Designing a minibinder against O-acetyl-ADP-ribose deacetylase

The target was O-acetyl-ADP-ribose deacetylase, with this sequence: MTRRLPHDARKRGASDRLQVVLDDLTMMNVDAIVNAANETMLGGGGVDGAIHRWAGRELLEACRAVPEVRPGIRCPTGEARITPGFRLSARYVIHTVGPIWHGGQRREPELLASCYRKSLALAREYGLRSIAFPAISCGAYGFPLERAAKIAVREARAFLARDTTLERVLLVAFDDTVHSALRQAATISSSAKKGSD

The starting binder was: NSNLPGLEGPRGFRIERALRALFVYTEYADQVDNPNFKGPFSKKHVRAILEFADDPKFIEAAKKYLTPEDYEKGKKVIEYFRRMVAARQ

Predicted structure:
Amino acid sequence: MTRRLPHDARKRGASDRLQVVLDDLTMMNVDAIVNAANETMLGGGGVDGAIHRWAGRELLEACRAVPEVRPGIRCPTGEARITPGFRLSARYVIHTVGPIWHGGQRREPELLASCYRKSLALAREYGLRSIAFPAISCGAYGFPLERAAKIAVREARAFLARDTTLERVLLVAFDDTVHSALRQAATISSSAKKGSD
Amino acid sequence: NSNLPGLEGPRGFRIERALRALFVYTEYADQVDNPNFKGPFSKKHVRAILEFADDPKFIEAAKKYLTPEDYEKGKKVIEYFRRMVAARQ
Repeated sequence: MTRRLPHDARKRGASDRLQVVLDDLTMMNVDAIVNAANETMLGGGGVDGAIHRWAGRELLEACRAVPEVRPGIRCPTGEARITPGFRLSARYVIHTVGPIWHGGQRREPELLASCYRKSLALAREYGLRSIAFPAISCGAYGFPLERAAKIAVREARAFLARDTTLERVLLVAFDDTVHSALRQAATISSSAKKGSD
Repeated sequence: NSNLPGLEGPRGFRIERALRALFVYTEYADQVDNPNFKGPFSKKHVRAILEFADDPKFIEAAKKYLTPEDYEKGKKVIEYFRRMVAARQ
């Protein structure tokens, strides 16, 4: 008899390790925060600008040292790179480049999914126990918010189902609109998984 | 803790959160004079910013941690928030 704990107290299920929070990503006390970067990795607006602002100038210097794989491209769309977090509470920044939305016919959903997979793979490679994501591609890049939220939740849950080392994945919303979309995606996916088969 | 120097403790943490939210909103400083603009301003963040807008520690931190350009944009955004709140009477 398992004493009403299906999992041992030392072992938490995948859904218990994924959280949706309304907060400022740049203040999160986690091992890594994820930056919605552009392919140059040299800064921008939105969450990218905030991360660079609060990490200090050392972050830009570290990004400049990332090798270009083609002229002007340090991190191709759908890939991820890692740097220290410098003055951030996070120990690391994982830079990933989401797709610009062009209607869905340029593999944008697959590229967005790759951002989550590659970032989570880096977290595992570095032995990190916690990671926090923004809503990648949902700002100026124009990815439809509800679809992006479903991809975020799906990919985080798929990873956590196979990985036992990562203790927390946070999907961080700066505003209520993004927060509601992420909560909705987490509720729908959870219900479908419980009811399938 | 990773609080900014000079902003220790629970009140200092709230000031820091307000400052970081203000920084995000400086991006819209050039748009707040457009009567058709509807900014993505959260009530929670606007309230927090206005609570501390005249606080000496908030002002000092804004001068220290924002570029001079962003500091001026921040003042413009705060003035817009004050007008917005006053107009709702």

Nothing was tested at the bench; all structures and binding effects were computed predictions.

Step 1 was F13M+E16P+R17L, in the binder's first helix. All three original residues lay against target Met27, and Arg17 also formed a salt bridge with target Asp23. Given these swaps, the model expected greatly diminished binding, so the starting binder remained the working design. The variant could not be placed reliably on the target. Proline may have disrupted the helix, and leucine cannot form a salt bridge, but their effects were not separated.

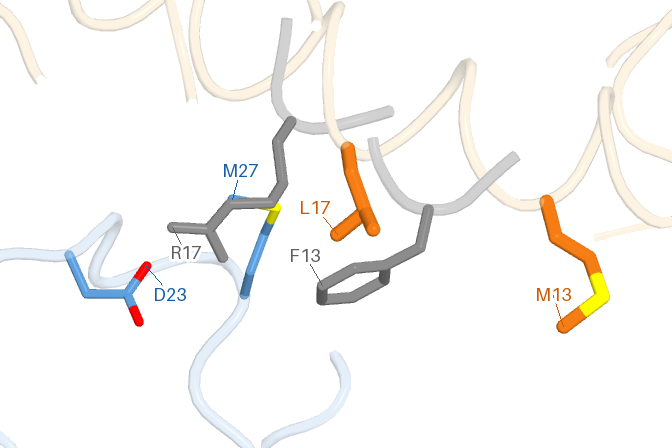
Binder swaps R17L and F13M (old side chains gray, new ones orange) beside target Asp23 and Met27 (blue). Throughout, dashed lines are the polar contacts of just the one model drawn; the discussion ignores those that don't recur across predictions.

Step 2 was R20Y. Binder Arg20 hydrogen-bonded to the backbone and side chain of target Thr26 and rested on Met27 and Trp54. The variant was predicted to bind far less avidly than the working design and was dropped. Tyrosine kept the packing but not the Thr26 bonds, while binder Asn3 and Lys44 gained bonds to the backbones of target Arg87 and Leu22, respectively. A rigid, neutral ring was probably a poor substitute for a flexible, positive side chain.

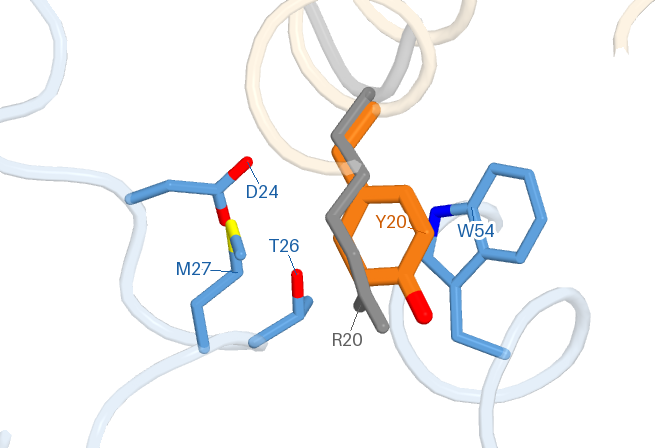
R20Y with target Asp24, Thr26, Met27 and Trp54.

Step 3, R20N, replaced the same arginine at target Thr26, Met27 and Trp54. With asparagine introduced, predicted binding weakened sharply, and Arg20 stayed. No dependable bound structure emerged. Polarity alone seemed insufficient, since asparagine can hydrogen-bond but lacks arginine's reach and charge.

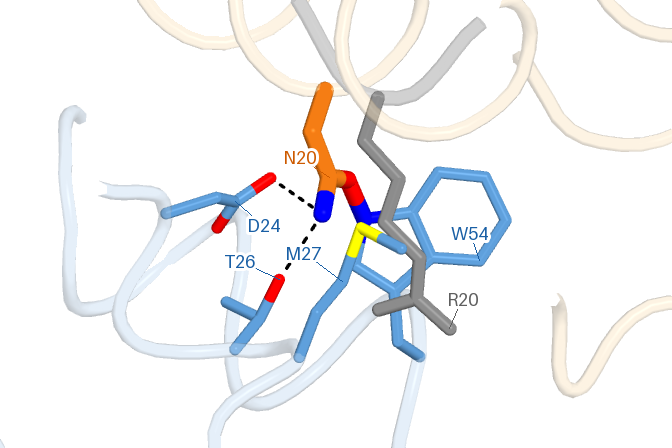
R20N with target Asp24, Thr26, Met27 and Trp54.

Step 4 was F13R+F23Y. Binder Phe13 sat on target Met27, and Phe23 on target Gly49, Ala50, Arg53 and Trp54. Given this pair, the model expected improved binding, and both swaps entered the working design. Arg13 only grazed Met27, while Tyr23 kept the old ring's contacts except Gly49. More polar side chains may have suited these sites, but the contacts did not explain the gain or show which swap supplied it.

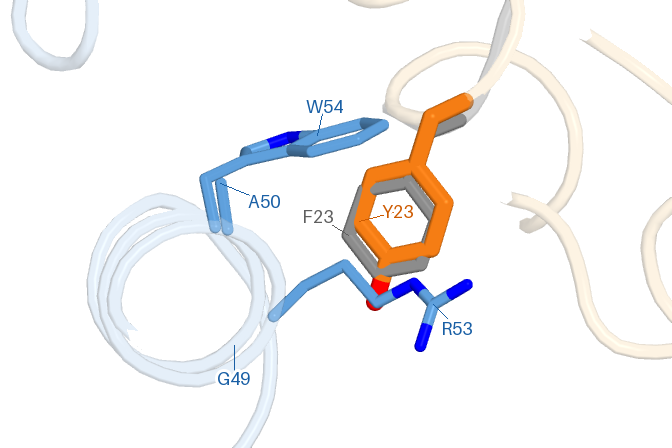
F23Y with target Gly49, Ala50, Arg53 and Trp54.

Step 5 was R17M+H45I. Binder Arg17 paired with target Asp23 and touched Met27, while His45, in the binder's second helix, lay on target Phe174 and hydrogen-bonded to its backbone. The variant was predicted to bind much less avidly than the working design and was set aside. The model found no convincing placement for it. Neither new side chain can form the polar bonds of the old ones, so either swap could have been costly.

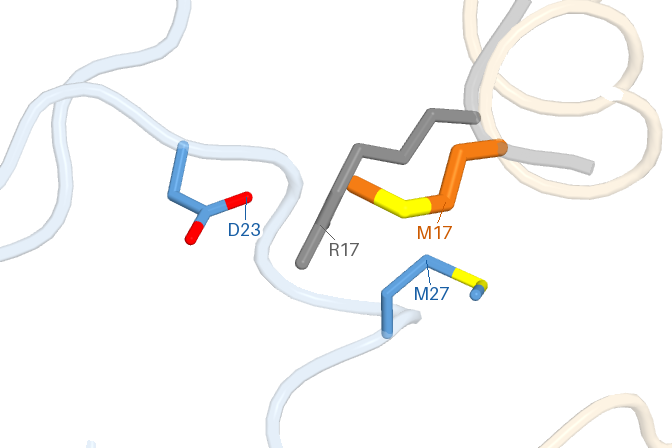
R17M with target Asp23 and Met27.

Step 6, R17Y, changed only the binder arginine that met target Asp23 and Met27. With tyrosine introduced, modelled binding became far weaker, and the swap was rejected. Tyr17 leaned on target Asp24 and Met27, binder Arg13 settled onto Met27, and binder Ser42 reached target Asp175. This added packing apparently could not replace the lost polar link to Asp23.

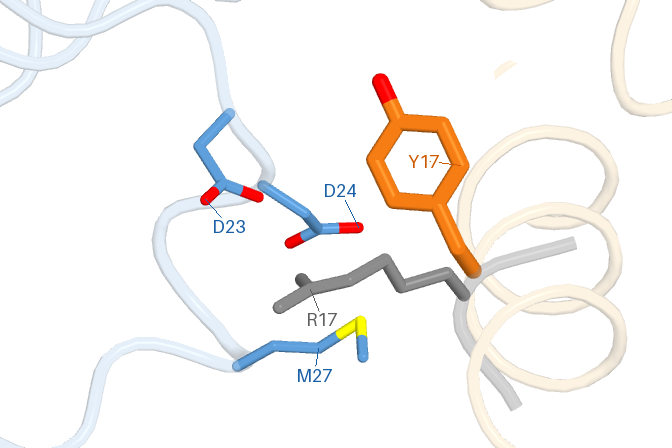
R17Y with target Asp23, Asp24 and Met27.

Step 7 was L19I+Y23W+Y65F. All three binder residues touched target Trp54. Tyr23 also met target Ala50 and Arg53, and the backbone of Tyr65, in the third helix, hydrogen-bonded to Arg53. Given these swaps, expected binding was greatly diminished, and none was kept. The bound arrangement was too uncertain to read contacts from. A branch nearer the backbone at 19 or a larger ring at 23 might have spoiled the fit around Trp54.

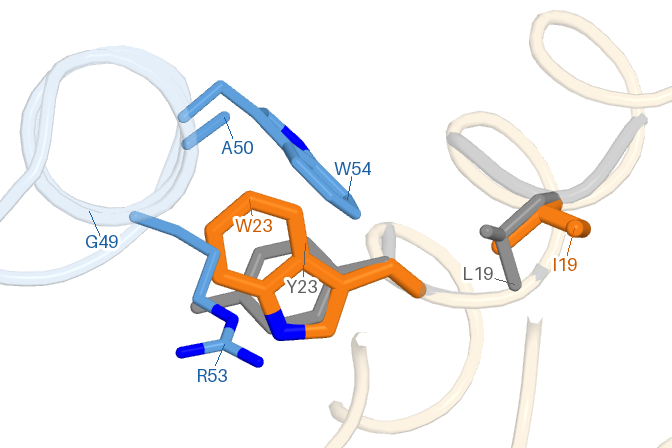
Y23W and L19I, laid onto the earlier design's pose, with target Gly49, Ala50, Arg53 and Trp54.

Step 8 was S2M+L19V+R20F. Binder Ser2 brushed target Arg87 and Ser89, Leu19 lay on target Trp54, and Arg20 engaged target Thr26, Met27 and Trp54. The variant was predicted to bind far less avidly, leaving the working design unchanged. Again there was no trustworthy complex. Phenylalanine at 20 was a plausible cause, given the result with tyrosine there, though the other swaps may have contributed.

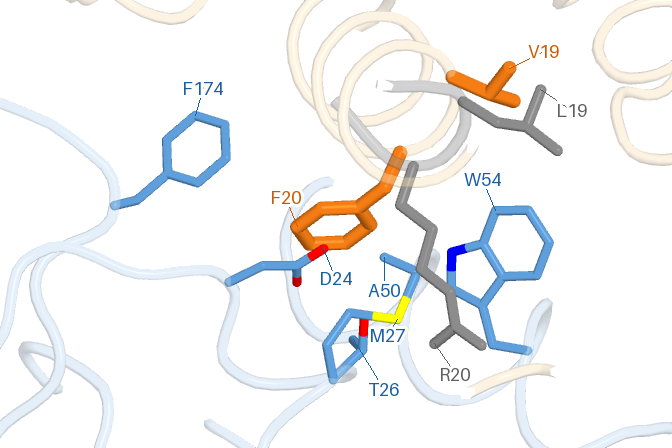
R20F and L19V with target residues including Thr26, Met27, Ala50 and Trp54.

Step 9 was V24F, where the binder's first helix met target Phe174. With phenylalanine introduced, predicted binding stayed about the same, and Val24 was retained. The ring kept the Phe174 contact and also reached target Gly46, suggesting that there was room for more hydrophobic bulk but little reward for it.

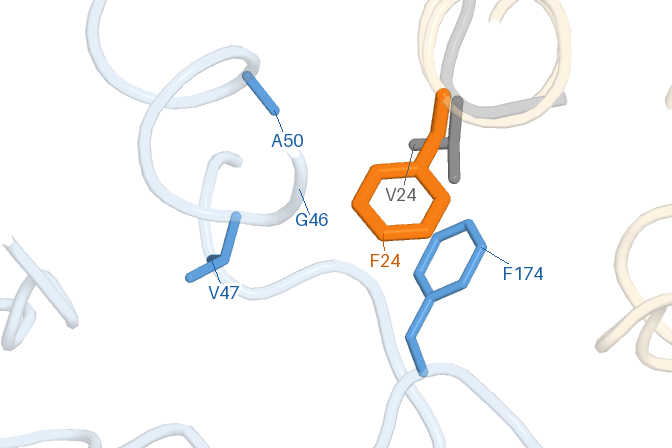
V24F with target Gly46, Val47, Ala50 and Phe174.

Step 10 was N1Q+R20K+H45F. Binder Asn1 had no lasting contact, Arg20 held target Thr26, Met27 and Trp54, and His45 touched and hydrogen-bonded to target Phe174. Given these swaps, the model expected improved binding, and all three were carried forward. Gln1 skimmed target Ser89, and Lys20 kept Met27 and Trp54 without bonding to Thr26. Phe45 gave up the hydrogen bond but packed against target Asp23 and Phe174, and the backbone of binder Lys43 gained a bond to target Asp176. A better seating of the second helix may have helped, though no swap was isolated. That lysine was tolerated suggested that length and charge mattered more at 20 than the Thr26 bonds.

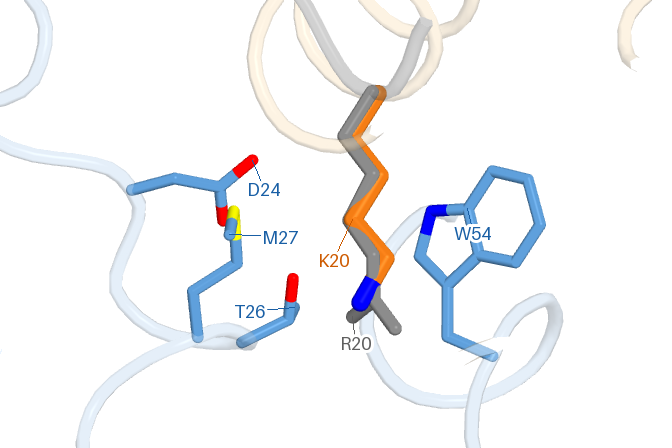
R20K with target Asp24, Thr26, Met27 and Trp54.

Step 11, V24R, returned to the binder valine against target Phe174. This variant was predicted to bind more avidly than the working design and replaced it. Arg24 still lay on Phe174, and binder Lys20 gained a hydrogen bond to the backbone of target Thr26. Arginine's long stem can cover an aromatic ring, and its charge may have suited the acidic residues in this part of the target, although it formed no salt bridge.

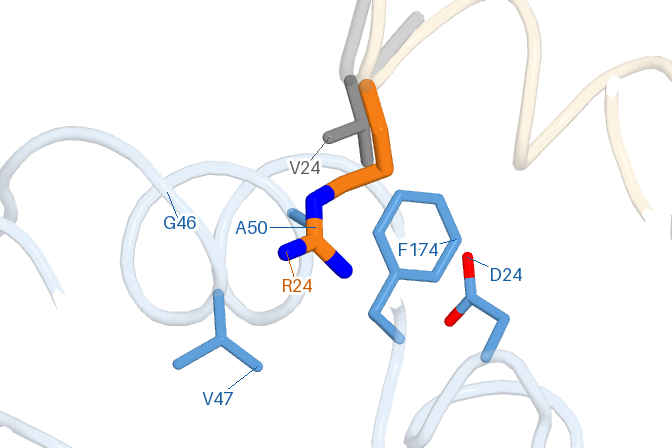
V24R with target Asp24, Gly46, Val47, Ala50 and Phe174.

Step 12 was Y23M, at the binder ring resting on target Ala50, Arg53 and Trp54. With methionine introduced, computed binding hardly changed, and Tyr23 stayed. Met23 touched the same residues, implying that a flexible hydrophobic chain could do the work of the ring.

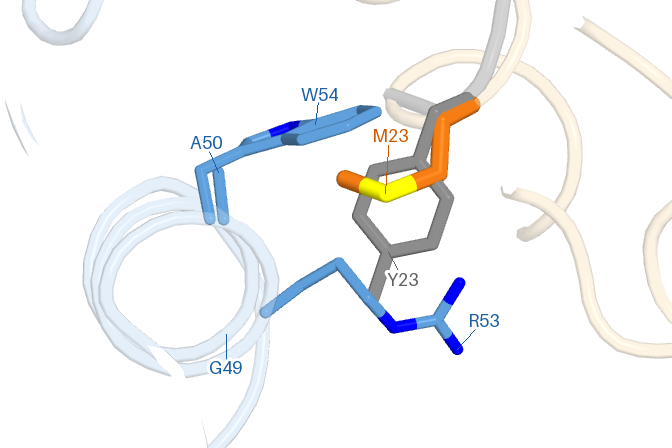
Y23M with target Gly49, Ala50, Arg53 and Trp54.

Step 13 was K44L. Binder Lys44, in the second helix, lay against target Leu22 and hydrogen-bonded to its backbone. Given this swap, the model expected essentially unaltered binding, and it was not adopted. Leucine preserved the packing without the hydrogen bond, so that bond probably contributed little.

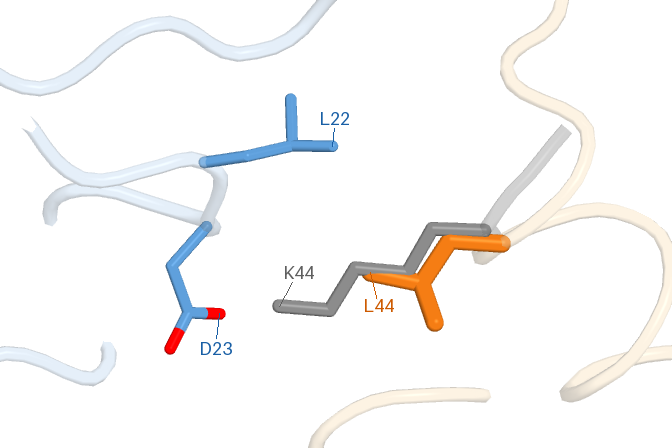
K44L with target Leu22 and Asp23.

Step 14 was Y23E+R24I. Binder Tyr23 covered target Ala50, Arg53 and Trp54, and binder Arg24 lay on target Phe174. The variant was predicted to bind far less avidly than the working design and was discarded. Glu23 made a salt bridge with Arg53 but left Ala50 and Trp54, and binder Tyr65 lost its backbone bond to Arg53. Ile24 still touched Phe174. The new ion pair probably did not repay the lost hydrophobic cover, though removing Arg24 may also have hurt.

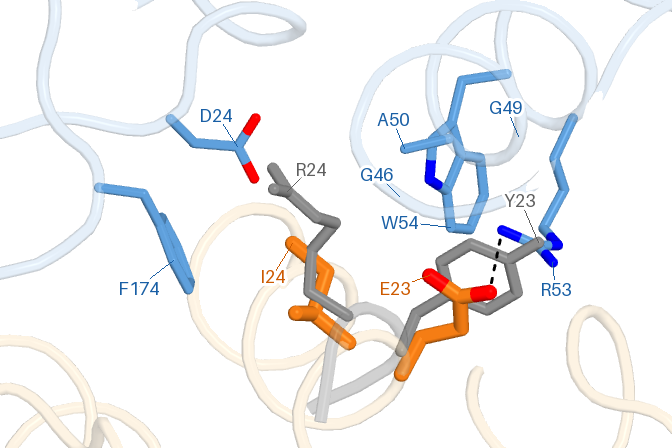
Y23E and R24I with target residues including Ala50, Arg53, Trp54 and Phe174.

Step 15 was K20R+K44F. Binder Lys20 bonded to the backbone of target Thr26 and rested on Met27 and Trp54, while binder Lys44 touched and bonded to target Leu22. With both swaps introduced, predicted binding stayed about level, and the lysines were kept. Arg20 added a bond to the Thr26 side chain, and Phe44 retained only the packing on Leu22. Unless the swaps offset each other, arginine and lysine appeared interchangeable at 20.

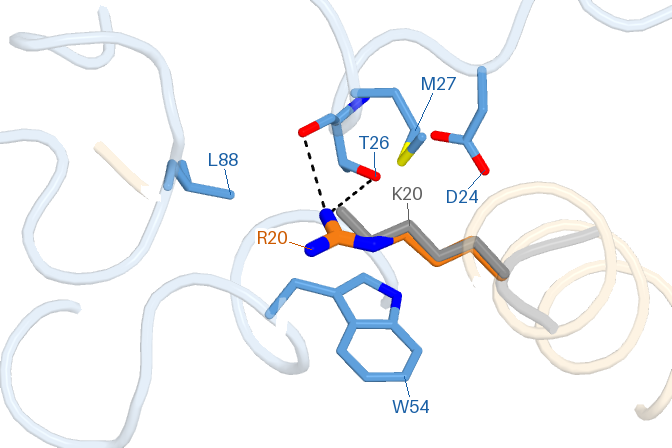
K20R with target Asp24, Thr26, Met27, Trp54 and Leu88.

Step 16 was R17H+Y65V. Binder Arg17 formed a salt bridge with target Asp23 and touched Met27, while binder Tyr65 lay on target Trp54 and bonded through its backbone to Arg53. Given this pair, expected binding was roughly unaltered, and the working design stood. His17 hydrogen-bonded to Asp23 and stayed on Met27, and Val65 preserved the tyrosine's contacts. Binder Lys44 gained a salt bridge with Asp23, while Lys20 and Lys43 lost their respective bonds to target Thr26 and Asp176. Keeping polar partners for Asp23 may have made the loss of Arg17 tolerable.

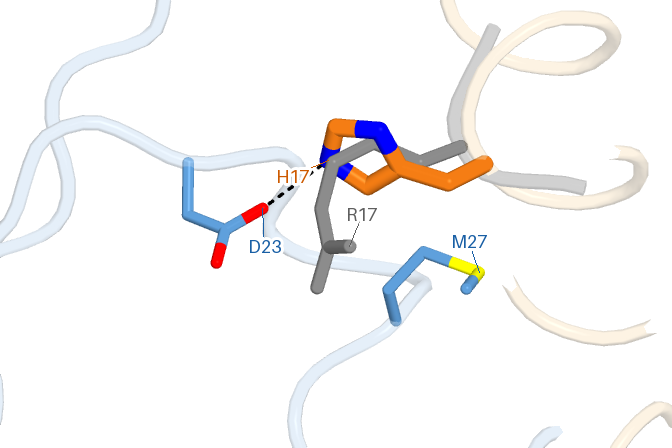
R17H with target Asp23 and Met27.

The best design came from step 11 and carried N1Q+F13R+R20K+F23Y+V24R+H45F. It was predicted to bind far better than the start, with a confidently modelled interface.

Its sequence was: QSNLPGLEGPRGRRIERALKALYRYTEYADQVDNPNFKGPFSKKFVRAILEFADDPKFIEAAKKYLTPEDYEKGKKVIEYFRRMVAARQ

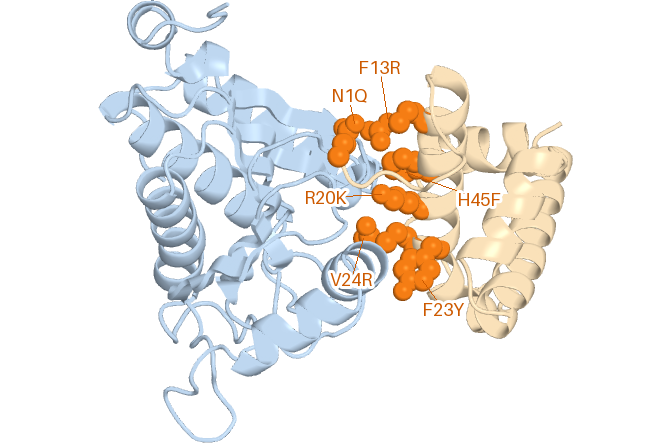
The final complex, with the target pale blue, the binder pale orange and side chains that differ from the start as orange spheres.

Overall, the predictions favored a binder whose first helix covered target Met27, Trp54 and Phe174 and carried positive charge. Binder position 20 called for a long, positive side chain, lysine or arginine, and position 17 for a polar partner to target Asp23, arginine or possibly histidine. Position 23 suited tyrosine, phenylalanine or methionine over target Ala50 and Trp54, supported by binder Leu19 and Tyr65. At binder position 24, arginine was preferred to valine, whereas phenylalanine added nothing. Binder Arg13 and Phe45 belonged to favorable combinations without being tested alone, and position 44 was permissive.

The predictions argued against tyrosine or asparagine at 20 and tyrosine at 17. On the less direct evidence of combined swaps, they also disfavored nonpolar chains at 17, proline within the first helix, isoleucine or valine at 19, and tryptophan or glutamate at 23.